A nanobody against an HNH nuclease domain-containing protein from a Poribacteria bacterium

The starting design was a nanobody modelled against a helical stretch of this protein and its nearby loops. No binding was measured; all structures and effects described here were predicted.

Target sequence: MSSSYISPVTRQLVAERAKRRCEYCQTQELMLGMPLEIEHIDPEVAGGSSDEFNLCLACPSCNRYKGIRTNGVDEETDDTASLFHPRQQEWQAHFSWRQNGLYLVGLTPSGRATIVTLQMNNSFVVRSRRAWAAAGWHPPQD

Starting nanobody, numbered sequentially along the chain: QVQLVETGGGLVQPGGSLRLSCTASGFTVSSSLMTWYRQAPGKQRELVAVIIPIGGTTNYTDSVRGRFTISRDNTKNMVYLQMNSLKPEDTAVYYCNVVRYRSWGQGTQVTVSS

Here is the predicted structure of the unmutated complex.
Amino acid sequence: MSSSYISPVTRQLVAERAKRRCEYCQTQELMLGMPLEIEHIDPEVAGGSSDEFNLCLACPSCNRYKGIRTNGVDEETDDTASLFHPRQQEWQAHFSWRQNGLYLVGLTPSGRATIVTLQMNNSFVVRSRRAWAAAGWHPPQD
Amino acid sequence: QVQLVETGGGLVQPGGSLRLSCTASGFTVSSSLMTWYRQAPGKQRELVAVIIPIGGTTNYTDSVRGRFTISRDNTKNMVYLQMNSLKPEDTAVYYCNVVRYRSWGQGTQVTVSS
């Protein structure tokens, strides 16, 4: 069983630099009602380190669907593309919000492949976003 | 544009103290998530300490907790690492960093040896 130790100070660094949001779909920890998870961007089973440059904060949904994948299919081109990398790429270059924060839109092959692979517009999350947006809490203002 | 310059390293005996300084330019320390890292020869760089911009809360890796203190001087745009009760295993090059900045400075060597 691979279980690299991630120290409390590293966990705090990862959460704080992510502003306690999922670094894929921007779901805010406060609104989710449960902790976001530390995710290895390059998975441990493929040799990914537990150094903070290989770590991100992810909601359980994005973490579950990503699994050990680092690539996915861009539905627009049918080509394989690398998934968005939270430490190496800027979120705003790959994603935008549509319909007042209900849907994510991919702006690049990586953005589109990430949305599909991680199922970032599944019906459960869209329903939640609708409620959060109606309350004025979503999407995040950066 | 972003620059971080570490100073204050040196040779010290076990049980001794050093204070490292980090001069920051190109950004404001008070609003940034500031960190200290260290790298011993042949080992991976490790996070040592963090100071949270809001509230100034600090945290440390377990091996230095109680011995090291990270702090900042917002008027001088500086970050410090006070290192007490130094041990040979603290020997490393120490770097300060700001979250999202991927370039490292030269660091400052700390050597703990009798």
């Amino acid at each position: 069983m691979s279980s690299s130790y991630i120290s409390p100070v590293t966990r705090q660094l990862v959460a704080e630099r992510a502003k306690r949001r999922c670094e894929y779909c921007q779901t805010q920890e406060l609104m989710l009602g449960m902790p976001l998870e530390i995710e290895h961007i390059d998975p441990e089973v493929a040799g990914g380190s537990s150094d903070e440059f290989n770590l991100c904060l992810a909601c359980p949904s994005c973490n579950r669907y990503k699994g050990i994948r680092t690539n996915g299919v861009d539905e627009e081109t049918d080509d394989t593309a690398s998934l968005f990398h939270p430490r190496q790429q800027e979120w705003q270059a790959h994603f935008s919000w549509r319909q007042n924060g209900l849907y994510l839109v991919g702006l690049t092959p990586s953005g589109r492949a990430t949305i599909v692979t991680l199922q970032m517009n599944n019906s459960f999350v869209v329903r939640s976003r609708r409620a959060w947006a109606a309350a004025g809490w979503h999407p995040p203002q950066d | 544009q972003v620059q971080l310059v570490e100073t204050g390293g040196g040779l010290v005996q076990p049980g001794g103290s050093l204070r490292l300084s980090c001069t920051a330019s190109g950004f404001t320390v008070s609003s940034s998530l500031m960190t200290w890292y260290r790298q011993a020869p042949g080992k991976q760089r490790e996070l040592v300490a963090v100071i949270i911009p809001i509230g100034g809360t600090t945290n440390y890796t377990d091996s230095v907790r109680g011995r090291f203190t990270i702090s900042r001087d917002n008027t001088k745009n500086m970050v410090y690492l006070q290192m007490n009760s130094l041990k040979p295993e603290d020997t490393a090059v120490y770097y300060c960093n700001v979250v999202r900045y991927r370039s490292w400075g030269q660091g400052t060597q700390v050597t703990v040896s009798s």

Binder Leu33, in CDR1, rested on target Leu13, Glu16 and Arg17. In CDR2, Val50 met target Val9, Ile52 met Gln12 and Glu16, and Asn59 lay against Val9 while hydrogen-bonding to Gln12. Framework Leu47 covered target Val9, Thr10 and Leu13, and Tyr37 and Asp62 hydrogen-bonded to target Glu52 and Tyr5, respectively. In CDR3, Val99 touched target Arg17 and Arg100 formed a salt bridge with Glu90. Each variant was made from the best design so far, called the working design.

Introduced into this binder, L33D and N59Q were a large predicted setback. No reliable pose emerged. Aspartate would bring negative charge beside target Leu13 and Glu16, a plausible penalty, though its effect was not separated from that of lengthening Asn59.

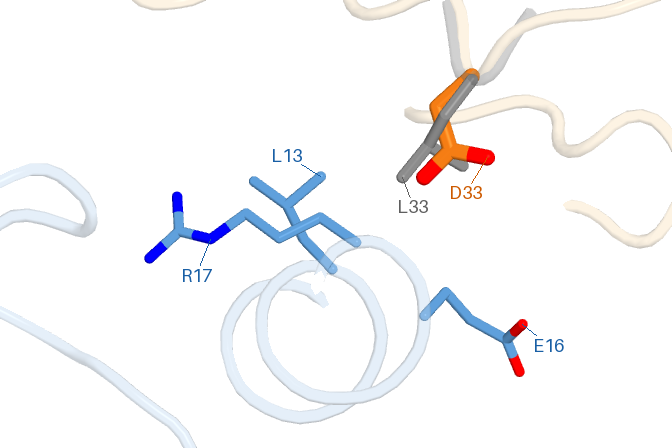
L33D near target Leu13, Glu16 and Arg17, overlaid on the earlier pose, with the old side chain gray, the new orange and target residues blue. Each close-up shows one of several predicted models, with close polar atoms joined by dashes; the discussion ignores those that don't recur across predictions.

With L33Y and R102Y, the binder was predicted to bind far more weakly than the working design. It could not be placed confidently. Arg102 in CDR3 had only grazed the target, so crowding of the helix by Tyr33 seemed the likelier cause.

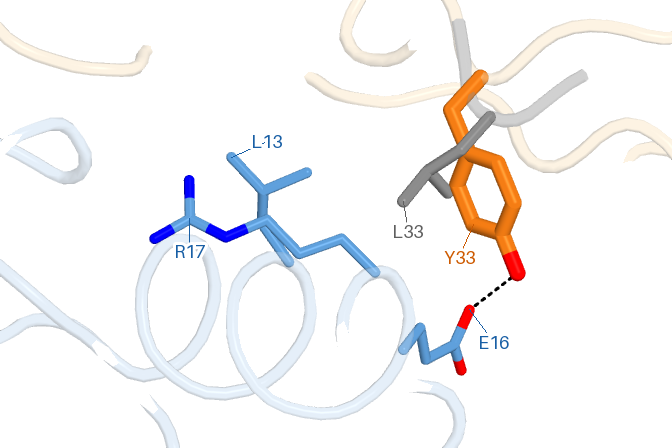
L33Y with target Leu13, Glu16 and Arg17.

Carrying N59S and R102Y, the binder was greatly impaired in predicted binding. Its pose was again uncertain. Serine may have been too short to reproduce the hydrogen bond from Asn59 to target Gln12.

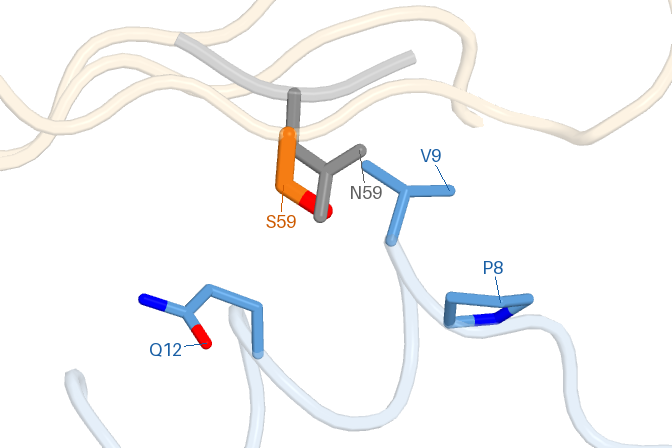
N59S with target Pro8, Val9 and Gln12.

What N59K, R100N and R102K produced was much weaker predicted binding. No dependable pose was found. The mutations removed both the amide that bonded to target Gln12 and the charge that paired with Glu90; either could have mattered.

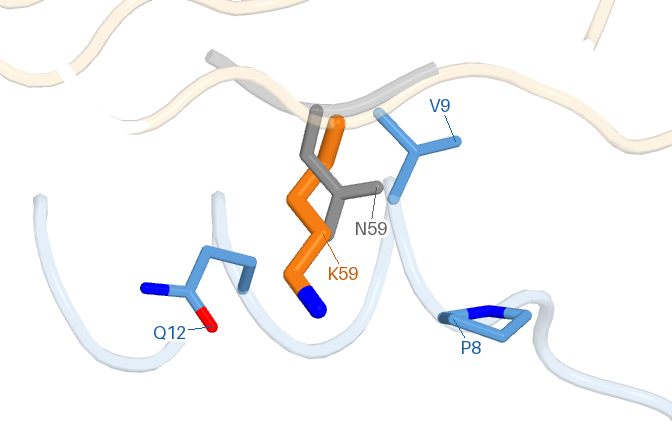
N59K with target Pro8, Val9 and Gln12.

Set against the working design, V50I with I54G came out better in prediction. Whereas Val50 had reached only target Val9, Ile50 also met Gln12 and Leu13. Position 54 made no steady contact before or after, suggesting that the extra methyl group helped by filling space against the helix. Both mutations were kept.

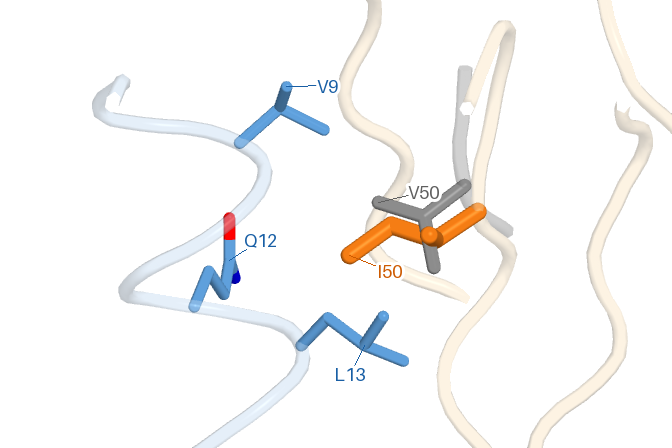
V50I with target Val9, Gln12 and Leu13.

Together, I52S and T58S were a setback for predicted binding. Ser52 hydrogen-bonded to target Glu16 but gave up the packing of isoleucine on Gln12 and Glu16, apparently a poor exchange in this setting. Position 58 had no lasting contact.

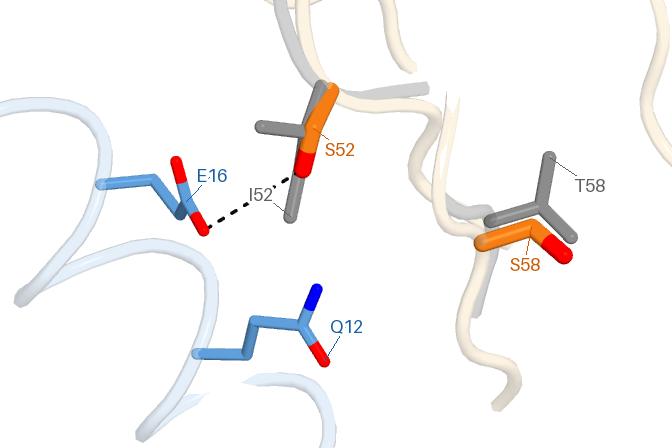
I52S and T58S with target Gln12 and Glu16.

The variant with L33M, I52T and V99I was expected to bind far more weakly. Met33 retained only target Glu16, and Thr52 merely brushed Gln12. Ile99 added Leu13 to its Arg17 contact, evidently without offsetting the other changes.

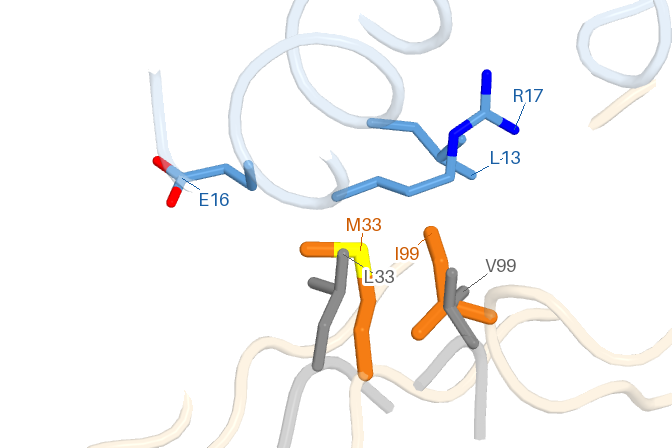
L33M and V99I with target Leu13, Glu16 and Arg17.

Bearing L33R, T57N and R102Y, the binder was severely impaired in modelled binding. It had no trustworthy pose. Arg33 might have paired with target Glu16, but would also have brought bulk and like charge toward Arg17. Thr57 in CDR2 had only skimmed Gln12.

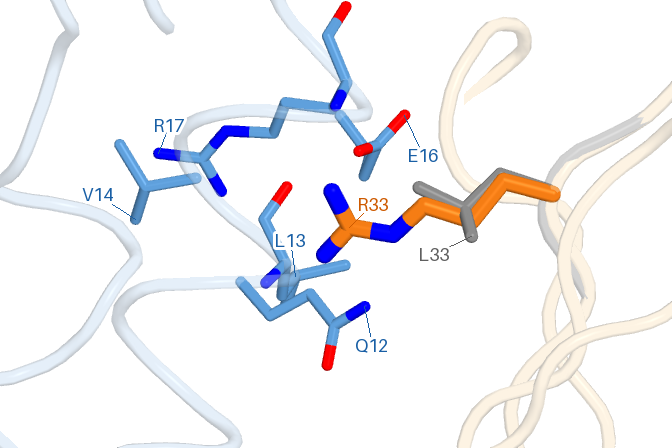
L33R overlaid on the earlier pose, with target Gln12, Leu13, Val14, Glu16 and Arg17.

The combination of L33Q, I52K and R102M yielded far weaker predicted binding. Its placement was unresolved. Long polar side chains replaced the hydrocarbon flanking target Glu16, and perhaps fitted poorly despite the complementary charge of lysine.

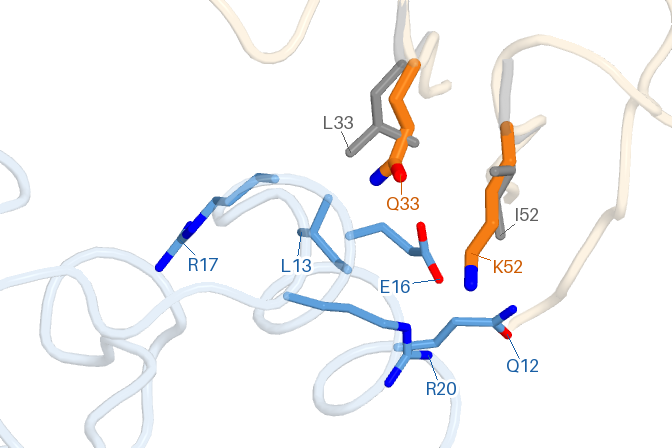
L33Q and I52K overlaid on the earlier pose, with target Gln12, Leu13, Glu16, Arg17 and Arg20.

Relative to the working design, T35S, I50V and N59H were computed to be far worse. No convincing pose remained. Thr35 in CDR1 had scarcely touched target Leu13, so the smaller residue at 50 and the ring at 59 were the more obvious suspects.

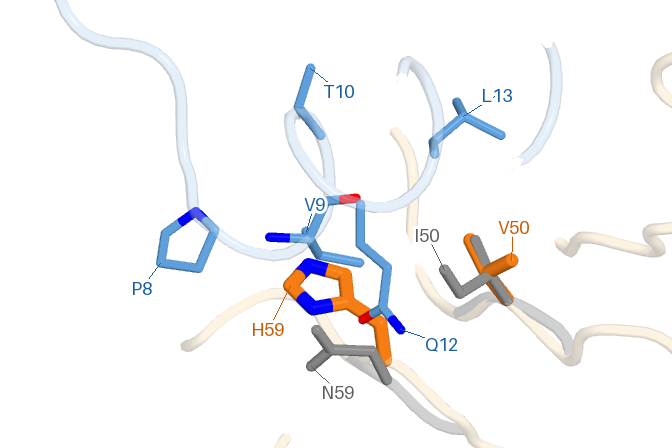
N59H and I50V overlaid on the earlier pose, with target Pro8, Val9, Thr10, Gln12 and Leu13.

Introducing S31T and R102G was roughly neutral for predicted binding. Position 31 in CDR1 had no steady contact, and glycine lost only a marginal touch on target Arg87, suggesting that Arg102 was dispensable. The working design stayed unchanged.

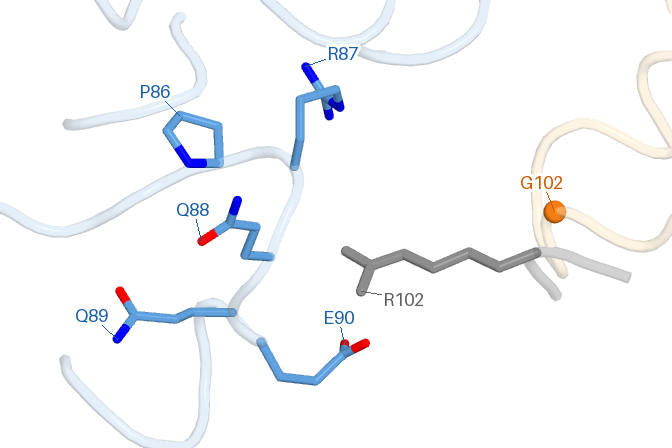
R102G with target Pro86, Arg87, Gln88, Gln89 and Glu90.

With L33F and I50L, the binder was predicted to bind much more weakly. It lacked a reliable pose although both positions remained hydrophobic. Shape probably mattered around target Leu13, since phenylalanine is bulkier than leucine, and leucine branches differently from isoleucine.

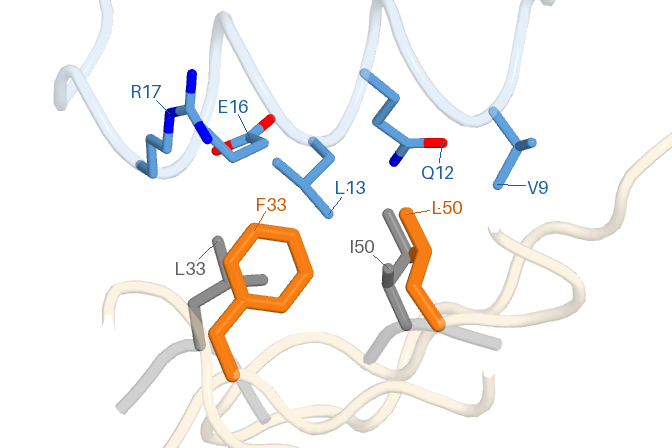
I50L and L33F with target Val9, Gln12, Leu13, Glu16 and Arg17.

Carrying I52L and N59D, the binder was heavily impaired in predicted binding. The pose shifted: Leu52 moved from target Glu16 toward Val9, and Asp59 hydrogen-bonded to Ser7 instead of Gln12. New contacts formed elsewhere, but Leu33 left target Arg17, Leu47 left Val9 and Ile50 left Gln12.

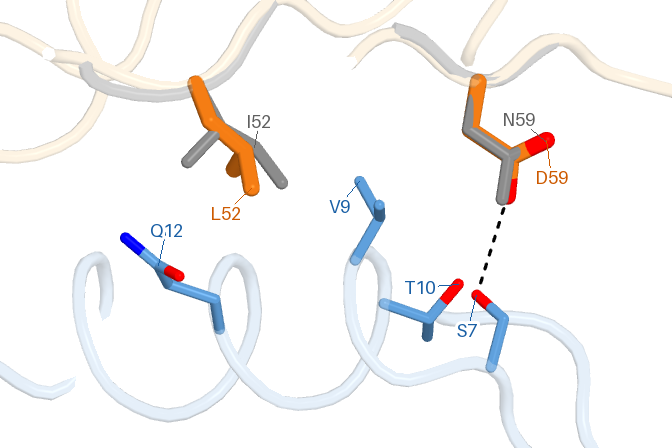
N59D and I52L with target Ser7, Val9, Thr10 and Gln12, the old binder overlaid on the new pose.

What I52L, N59Q and R102L gave was far weaker modelled binding. Leu52 kept target Glu16 but lost Gln12, while Gln59 preserved the hydrogen bond to Gln12 and Leu102 gained Phe53. These contacts did not readily explain so large a decline.

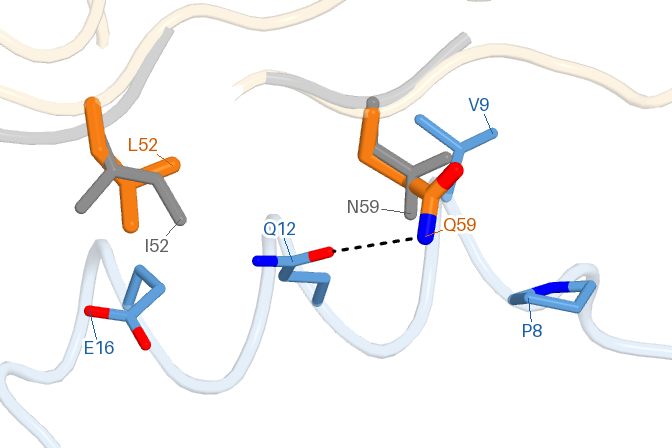
N59Q and I52L with target Pro8, Val9, Gln12 and Glu16.

Compared with the working design, L33P with T58S was predicted to be better. Pro33 touched only target Glu16, losing Leu13 and Arg17, and Ser58 brushed Gln12. Elsewhere, Asn59 gained target Pro8, Arg100 gained Arg17, and Asp62 regained its bond to Tyr5. Compact, rigid proline may have let the binder settle differently, although it was not tested alone. Both mutations were carried forward.

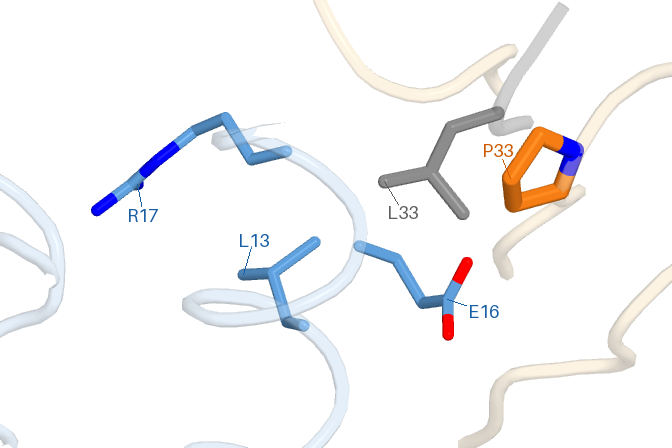
L33P with target Leu13, Glu16 and Arg17.

Added to this binder, S30R, I52S and G55D were a predicted improvement. Ser52 now hydrogen-bonded to both target Gln12 and Glu16, Ile50 reached Glu16, and the backbone of Thr57 bonded to Gln12. Positions 30 and 55 made no steady contact. Serine had fared worse earlier, so its value probably depended on its surroundings, perhaps Pro33. All three mutations were retained.

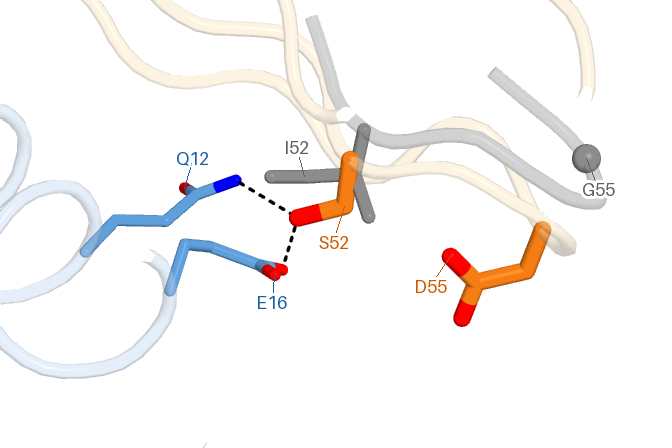
I52S and G55D with target Gln12 and Glu16.

The variant with S52R, S58N and R100K was expected to bind far more weakly. It could not be positioned with confidence. Arginine probably overfilled the space where Ser52 had bonded to the helix. Lysine may also have failed to replace Arg100, which by then hydrogen-bonded to the target backbone at Glu16 and Arg17.

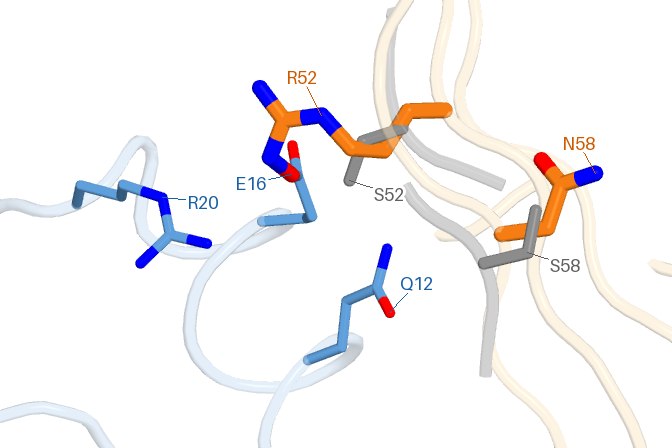
S52R and S58N with target Gln12, Glu16 and Arg20.

Carrying P33L, I50V and S52I, the binder was greatly impaired in predicted binding. These reversions restored the original packing at 33 and 52, but Val50 reached only target Val9. The Ser52 hydrogen bonds vanished, as did the Thr57 bond to target Gln12, the Val99 contact with Leu13 and the Arg100 bond to Arg17. Positions 30, 54, 55 and 58 thus seemed unable to sustain the gains by themselves.

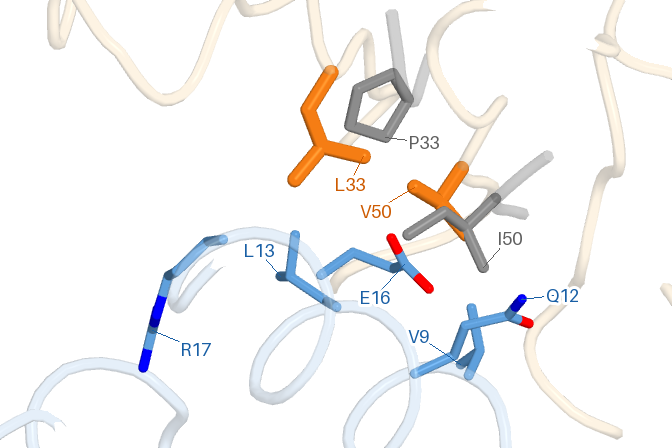
I50V and P33L with target Val9, Gln12, Leu13, Glu16 and Arg17.

The best design overall carried S30R, L33P, V50I, I52S, I54G, G55D and T58S. It was predicted to bind far better than the starting design, with a confidently modelled interface.

Final sequence: QVQLVETGGGLVQPGGSLRLSCTASGFTVRSSPMTWYRQAPGKQRELVAIISPGDGTSNYTDSVRGRFTISRDNTKNMVYLQMNSLKPEDTAVYYCNVVRYRSWGQGTQVTVSS

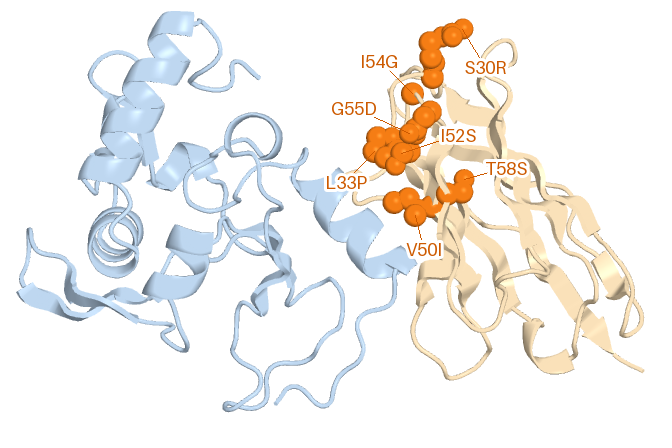
The final complex, with the target pale blue, the binder pale orange and side chains differing from the start as orange spheres.

The predictions favored a close fit along the target helix from Pro8 to Arg17. Target Val9 and Leu13 called for aliphatic packing, supplied by binder Leu47, Ile50 and Val99. Target Gln12 and Glu16 suited compact hydrogen-bonding partners: Asn59, the Thr57 backbone and, with proline at 33, Ser52. Binder Arg100 bonded to the backbone at the end of the helix despite the like charge of nearby Lys19, while Tyr37 and Asp62 held target loop residues Glu52 and Tyr5.

The predictions disfavored aromatic, charged or long side chains at binder position 33, long basic ones at 52, valine or leucine in place of Ile50, and every tested replacement of Asn59 or Arg100. Because mutations always came in groups, these preferences remained inferences about combinations rather than rules for single residues.